Student: A proline sits between two isoleucines at this site, just before a strand begins. What protein is it?

Tutor: A class IV aminotransferase from Candidatus Roizmanbacteria, possibly just one domain, paired here with an 80-residue minibinder. Structures and binding effects alike are computed predictions, with no experiments behind them.

Student: Here is the target: MLYLNHHRHILEGTTSNFFTVIGGTLITPKGGILLGITRGVVIELAKKLIIPIIETDLLYSQIPLFDEAFITASNKEVMPVVEIDDQIVGNGKVGRITKRLMSAYTLLR

And the starting binder, our first baseline: MRVTFSFEDGDDPLFEFEFSASSDDPEEVYEEMLDAVEEYVENSDGGLSAEQLEYLIAMIRVIVKLLKTDDSLSVRVILN

Here is the predicted structure of the unmutated complex.
């Protein structure tokens, strides 16, 4: 459940923020109405884990580039995304960086 | 192809600049972008650590991939 703006940018879900991993770099959209607290926590965790992070808007047409994906929500964990519509993300399995962030987030709770 | 870079350390802005590619060749764009970012970082206070350089290389490679499908980006780079 991802929102697209009129330029077909991936924004976020109705109750969640979107993240992807491309080439070992964590990416989350800059734009969006809802910047959740959990999104901020995940960004801080990635900094502590020395995972490169950029914030930039993502296009729907860029999904084939995604090696991993996950979503966050204010009262939810890091939730892996292995398929978007009819497109498999990466190899269709939960990615390594996603697992590291899931584990780090669980230790904070 | 244009990229507006905003480099930050946590909530502290470090610097911003715009990059405009002079080529359509992805490898040339990568080298130009890396040179531009390195020049800006070297002209700011402090140099690059080996870890920060690896960060920049990884990020620039991804940004070049994204530019193939979107000819302008506004990117916030979060340094560690």
């Amino acid at each position: 459940m991802l929102y697209l703006n009129h330029h077909r940018h991936i924004l976020e879900g109705t109750t969640s923020n979107f993240f992807t991993v491309i080439g070992g770099t964590l990416i989350t959209p800059k734009g969006g109405i809802l910047l959740g607290i959990t999104r901020g926590v995940v960004i801080e965790l990635a900094k502590k884990l020395i995972i490169p992070i950029i914030e930039t808007d993502l296009l729907y047409s860029q999904i084939p580039l995604f090696d991993e994906a996950f979503i966050t929500a204010s009262n939810k964990e890091v939730m892996p995304v292995v398929e978007i519509d009819d497109q498999i993300v990466g190899n269709g399995k939960v990615g390594r960086i996603t697992k590291r962030l899931m584990s780090a987030y669980t230790l904070l709770r | 192809m244009r990229v507006t870079f905003s480099f930050e350390d946590g909530d502290d802005p470090l610097f911003e600049f715009e990059f405009s590619a002079s080529s359509d060749d992805p490898e040339e764009v990568y080298e130009e972008m890396l040179d531009a970012v390195e020049e800006y970082v070297e002209n700011s206070d402090g140099g690059l650590s080996a870890e920060q350089l690896e960060y920049l290389i990884a990020m620039i490679r991804v940004i070049v991939k994204l530019l193939k499908t979107d000819d302008s980006l506004s990117v916030r780079v979060i340094l560690n």

How do they meet?

Tutor: The binder's second helix lies across the target's Ile22, Pro52 and Ile54, while its third strand pairs with the target's Ile53 to Thr56. Changes always refer to the binder, and the residues they touch belong to the target.

Student: Take Y55W/A58H/I63V/L66F. Tyr55 rests against Ile50 and Pro52, Ala58 grazes Thr25 and Pro52, Ile63 grazes Ile54, and Leu66 meets Gln62.

Tutor: It scores far below the baseline, with no reliable placement. Three larger rings may crowd the helix face, but no single change can be blamed.

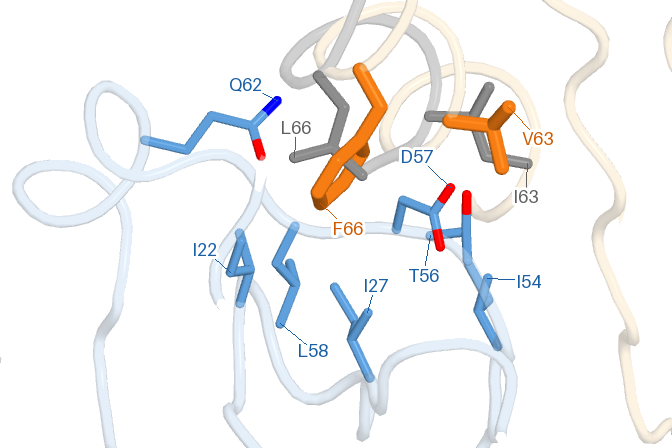
L66F and I63V near target Ile22, Ile54 and Gln62, with old side chains gray, new ones orange and target residues blue. Each close-up shows one of several predicted models, with close polar atoms joined by dashes; the text counts only contacts that most of the models share.

Student: What about V62A? Val62 touches Ile22.

Tutor: Computed binding goes up, making this the baseline. Ala62 touches Ile22 and Thr25, binder Ala58 gains a backbone hydrogen bond to Thr25, and binder Leu66 reaches Ile22 and Leu58. Trimming the side chain probably lets the helix settle closer.

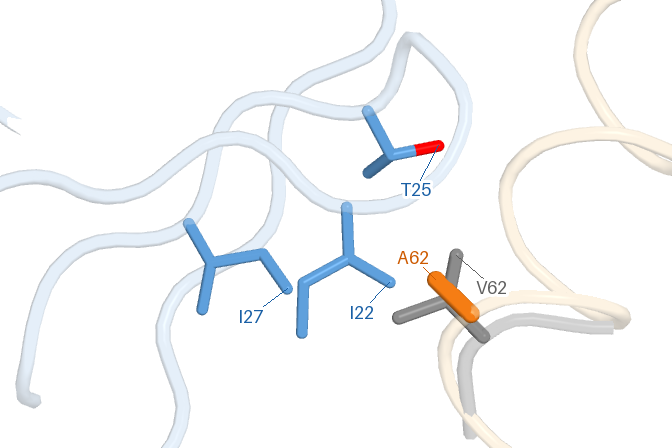
V62A beside target Ile22, Thr25 and Ile27.

Student: And Y55N/S74D? Tyr55 covers Ile50 and Pro52, while Ser74 hydrogen-bonds to Lys30 and, through backbone, to Thr56.

Tutor: The pair is predicted to be advantageous and is kept. Asn55 still touches Pro52 and adds a hydrogen bond to Ile50's backbone; Asp74 retains the Thr56 bond. A short amide may suit that exposed loop backbone, though either change could be responsible.

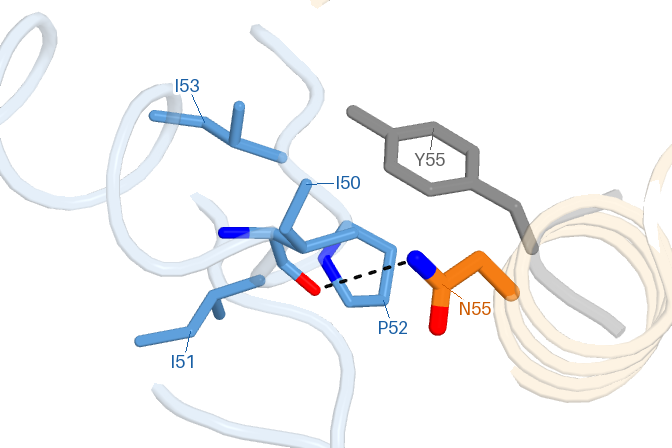
Y55N beside target Ile50 through Ile53.

Student: Consider A58V/M59Y/L73E/N80Q. The backbones of Ala58 and Met59 bond to Thr25, Met59 touches Ile54, Leu73 skims Thr56, and Asn80 meets Lys47.

Tutor: This underperforms badly in silico, and its position on the target is uncertain. Branching and a ring so near Thr25 might push the helix away.

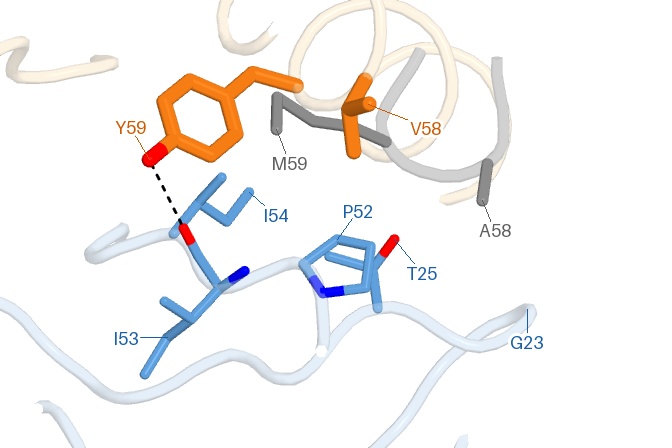
M59Y and A58V near target Thr25, Pro52 and Ile54.

Student: How does D45G/M59A/K68M/T69V fare? Asp45 and Lys68 have no lasting partners, Met59 meets Thr25 and Ile54, and Thr69 hydrogen-bonds to Gln62.

Tutor: It scores above the baseline and replaces it. Val69 nestles against Ser61 and Gln62, Ala59 only brushes Thr25 and Ile54, and the other two stay off the interface. Less bulk and more nonpolar contact may help, but the credit cannot be divided.

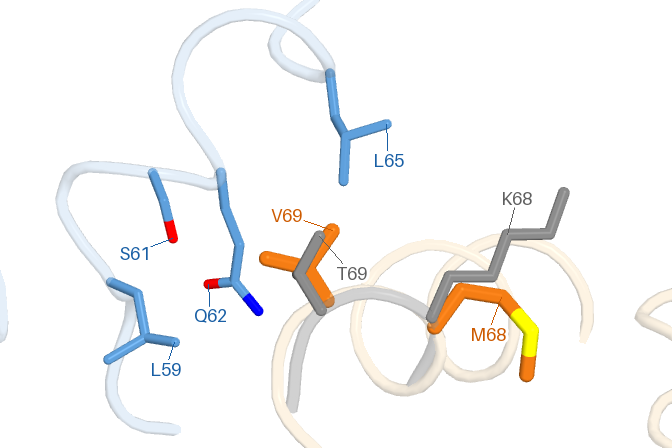
T69V and K68M near target Ser61, Gln62 and Leu65.

Student: In E51D/I63T, Glu51 starts against Ile50 and Ile63 against Ile54.

Tutor: Computed binding goes down. Both replacements hardly reach their partners, and a salt bridge from binder Asp74 to Lys30 disappears. Shorter, polar side chains probably cover these isoleucines poorly.

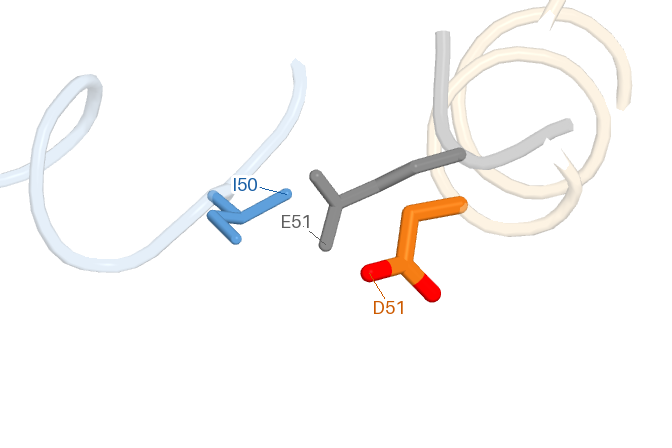
E51D beside target Ile50.

Student: Suppose E51D/A59F/I63Y/L66I. Glu51 touches Ile50, Ala59 brushes Thr25 and Ile54, Ile63 meets Ile54, and Leu66 contacts Ile22, Leu58 and Gln62.

Tutor: That is predicted to be severely damaging, and no trustworthy complex emerges. The two aromatic rings may not fit around Ile54, though four changes leave the cause open.

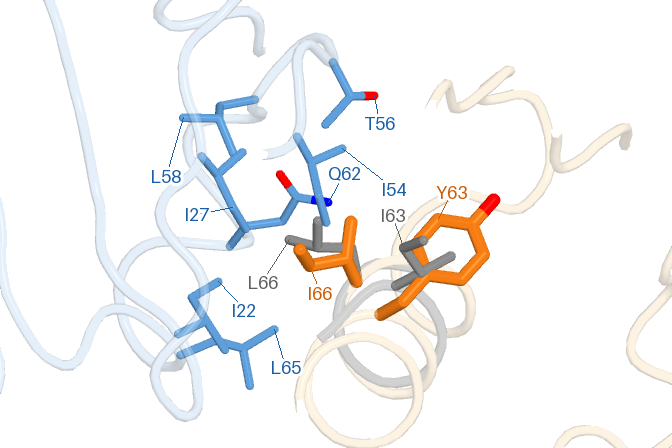
L66I and I63Y near target Ile22, Ile54 and Leu58.

Student: What of L66H alone? Leu66 lies among Ile22, Leu58 and Gln62, with a backbone hydrogen bond to the last.

Tutor: Computed binding falls sharply. His66 keeps only Ile22, and binder Ala58 loses its bond to Thr25. This isolates the position: a flat, polar ring seems a poor substitute for leucine in a largely greasy niche.

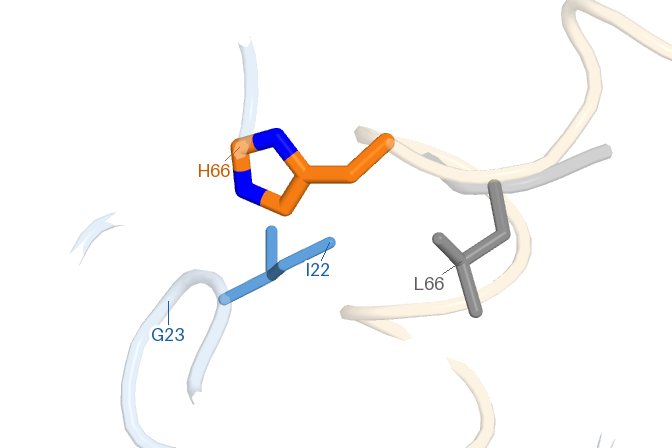
L66H near target Ile22 and Gly23, with the old binder laid onto the new pose.

Student: Then G46V/E51Q/I78L. Gly46 has no regular partner, Glu51 touches Ile50, and Ile78 pairs backbones with Ile53 while contacting Lys47 and Glu55.

Tutor: It outperforms the baseline in silico and is carried forward. Val46 stays clear, Gln51 keeps Ile50, and Leu78 gives up Lys47 but holds Ile53 and Glu55. Binder Val75 now touches Thr56, and Val77 touches Ile54. The strand perhaps seats better, through which change is unclear.

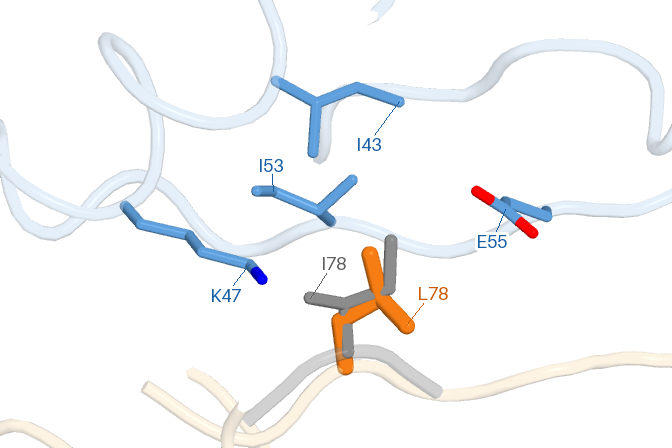
I78L among target Ile43, Lys47, Ile53 and Glu55.

Student: How about N55E/L73W? Asn55 bonds to Ile50's backbone and touches Pro52; Leu73 skims Thr56 and Gln62.

Tutor: The design scores far below the baseline. Trp73 gains Leu59 and Gln62, but the binder's new Glu55 scarcely reaches Ile50 or Pro52. Unlike asparagine, a charged glutamate cannot donate a hydrogen bond to a backbone carbonyl, which may contribute.

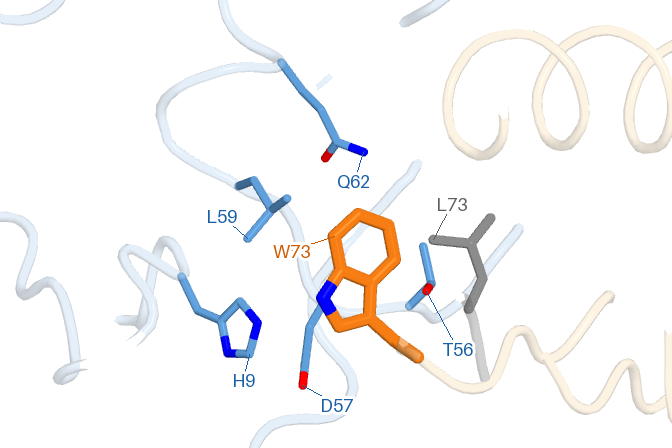
L73W near target Thr56, Leu59 and Gln62.

Student: With S20D/S49T/D70N/D74P, both serines start off the interface, Asp70 touches Leu59, and Asp74 forms a salt bridge with Lys30 and a backbone bond with Thr56.

Tutor: Computed binding drops steeply. Asn70 keeps Leu59 and Pro74 keeps the Thr56 bond, but the salt bridge goes, as do the helix's bonds from positions 55 and 59. Proline may both remove a useful charge and strain the strand, although it is not tested alone.

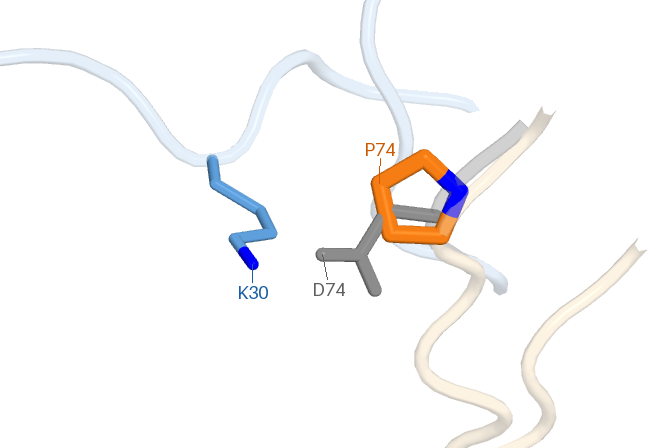
D74P beside target Lys30.

Student: And G10V/A58L? Gly10 grazes Lys47, and Ala58's backbone bonds to Thr25.

Tutor: These are predicted to be damaging. Leu58 in the binder keeps that bond and adds Pro52, while Val10 has no lasting partner. The contacts do not explain the decline.

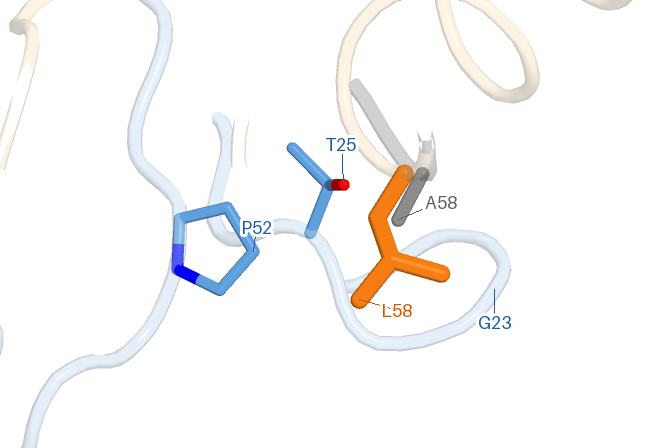
A58L near target Gly23, Thr25 and Pro52.

Student: Take A58I/A62V/V75Q/N80W. Ala58 bonds to Thr25, Ala62 touches Ile22, Val75 meets Ile54 and Thr56, and Asn80 touches Lys47 and bonds to Ile51's backbone.

Tutor: It underperforms in silico. Trp80 spreads over Ala46, Lys47, Ile50 and Ile53, Val62 adds Thr25 and Ile54, and Gln75 bonds to Thr56 but leaves Ile54. Meanwhile, binder positions 55, 58 and 59 lose their hydrogen bonds. Extra bulk plausibly lifts the helix.

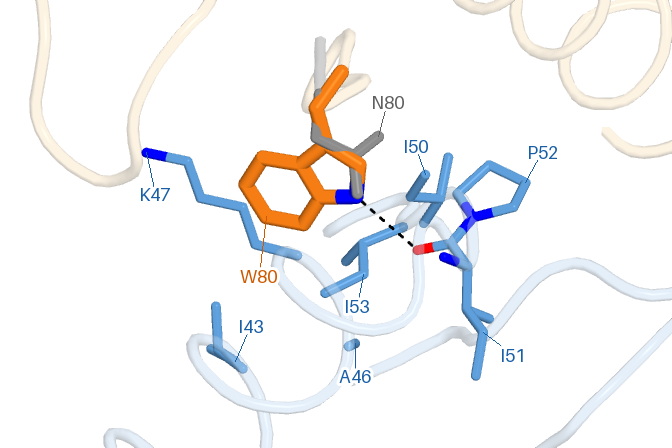
N80W among target Ala46, Lys47, Ile50 and Ile53.

Student: What happens with A58K/A59D/V75H/V77L? Both alanines bond to Thr25 through their backbones, both valines touch Ile54, and Val75 also meets Thr56.

Tutor: It scores well below the baseline, a large drop with no dependable binding arrangement. Charges beside Thr25 and larger groups over Ile54 could each disrupt a close fit.

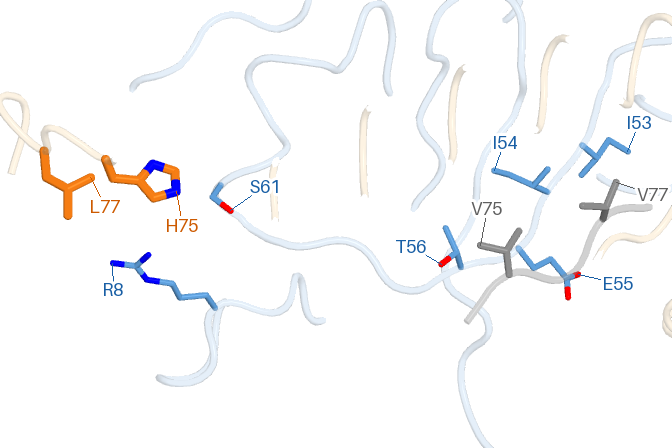
V75H and V77L near target Ile54 and Thr56, with the variant laid onto the earlier design's pose.

Student: Consider I63L/K65L/D70E/L78Y. Ile63 touches Ile54, Lys65 touches the target's Leu65, Asp70 touches Leu59, and Leu78 lies along Ile53 and Glu55.

Tutor: The set is predicted to be strongly damaging. All four keep their partners, and Tyr78 adds Lys47 and a hydrogen bond to Glu55. Yet binder Asn55 and Ala59 lose their bonds, and Val75 leaves Ile54, suggesting that local gains disturb the wider fit.

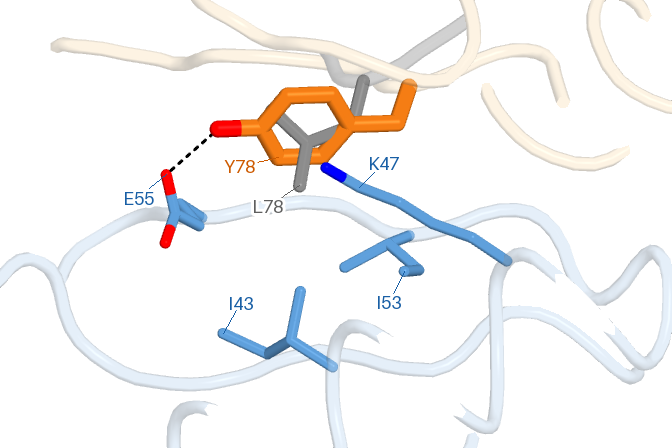
L78Y among target Ile43, Lys47, Ile53 and Glu55.

Student: And A62V/L73N/R76L? Ala62 touches Ile22, Leu73 skims Thr56 and Gln62, and Arg76, near the like-charged Lys30, has backbone pairing and a salt bridge with Glu55.

Tutor: Computed binding goes down. Leu76 keeps the pairing without the salt bridge, Asn73 bonds to Asp57's backbone, and Val62 adds Ile27 and Ile54. Binder positions 55, 58 and 59 again lose their bonds, consistent with valine propping the helix away, though the lost charge may matter too.

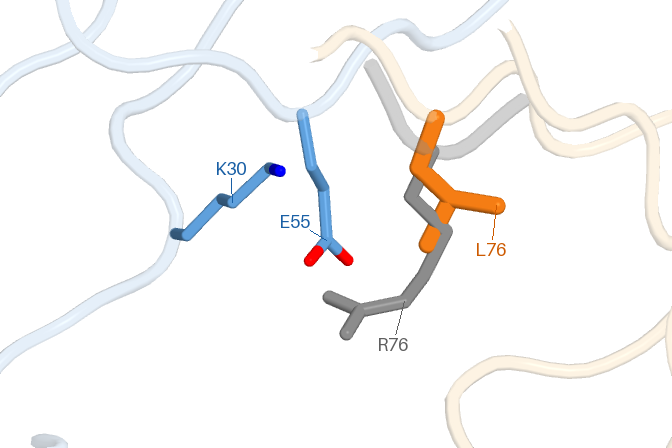
R76L beside target Lys30 and Glu55.

Student: What about G47E/D71P/V77P? Gly47 and Asp71 sit in loops without regular partners, and Val77 touches Ile54.

Tutor: It underperforms heavily in silico. Pro77 just grazes Ile53 and Ile54, and binder Ala59 loses its Thr25 bond. Proline lacks a backbone NH and may distort the strand, but the loop changes could also affect folding.

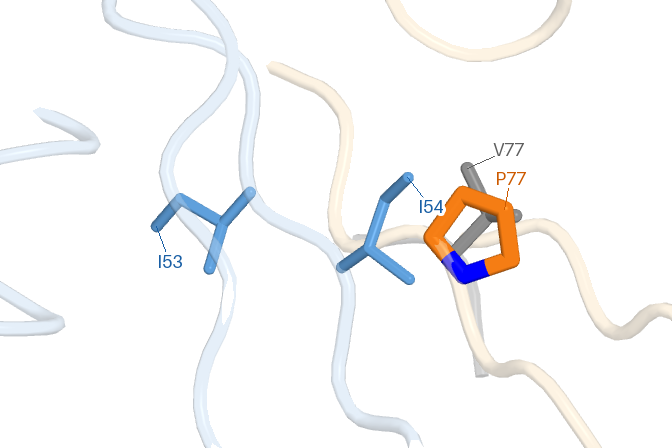
V77P beside target Ile53 and Ile54.

Student: Which design is best overall?

Tutor: The one combining V62A, Y55N/S74D, D45G/M59A/K68M/T69V and G46V/E51Q/I78L. It scores far above the start, with a confidently predicted interface: MRVTFSFEDGDDPLFEFEFSASSDDPEEVYEEMLDAVEEYVENSGVGLSAQQLENLIAAIRAIVKLLMVDDSLDVRVLLN

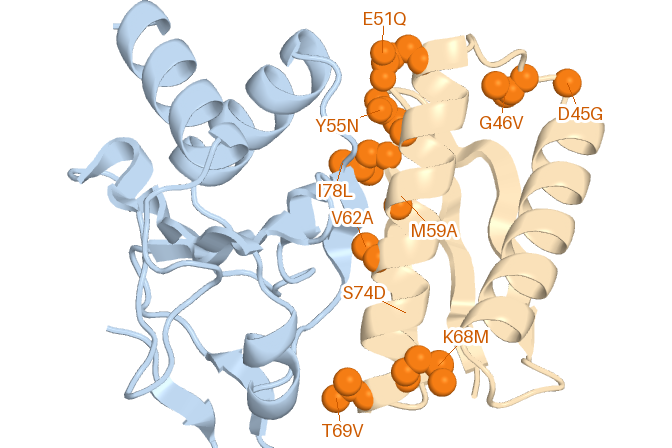
The final complex, with the target pale blue, the binder pale orange and side chains that differ from the start as orange spheres.

Student: So what does this target want?

Tutor: The predictions favor a close-lying helix beside a paired strand. The clearest evidence, from single changes, supports the binder's small Ala62 against target Ile22, and its Leu66 among target Ile22, Leu58 and Gln62.

The rest comes from combined changes and is less certain. On the binder's helix, the predictions favor alanines at 58 and 59 beside Thr25, Asn55 bonding to Ile50's backbone, Gln51 over Ile50, Ile63 against Ile54, and Val69 by Ser61 and Gln62. On its strand, they favor Val75 and Val77 over Ile54, Leu78 paired with Ile53, and complementary charges, with Asp74 facing Lys30 and Arg76 facing Glu55.

They disfavor bulky or charged side chains near Thr25, polar replacements on the greasy patch, and proline in the strand. An extra contact is a doubtful gain when it comes with the loss of the helix's hydrogen bonds.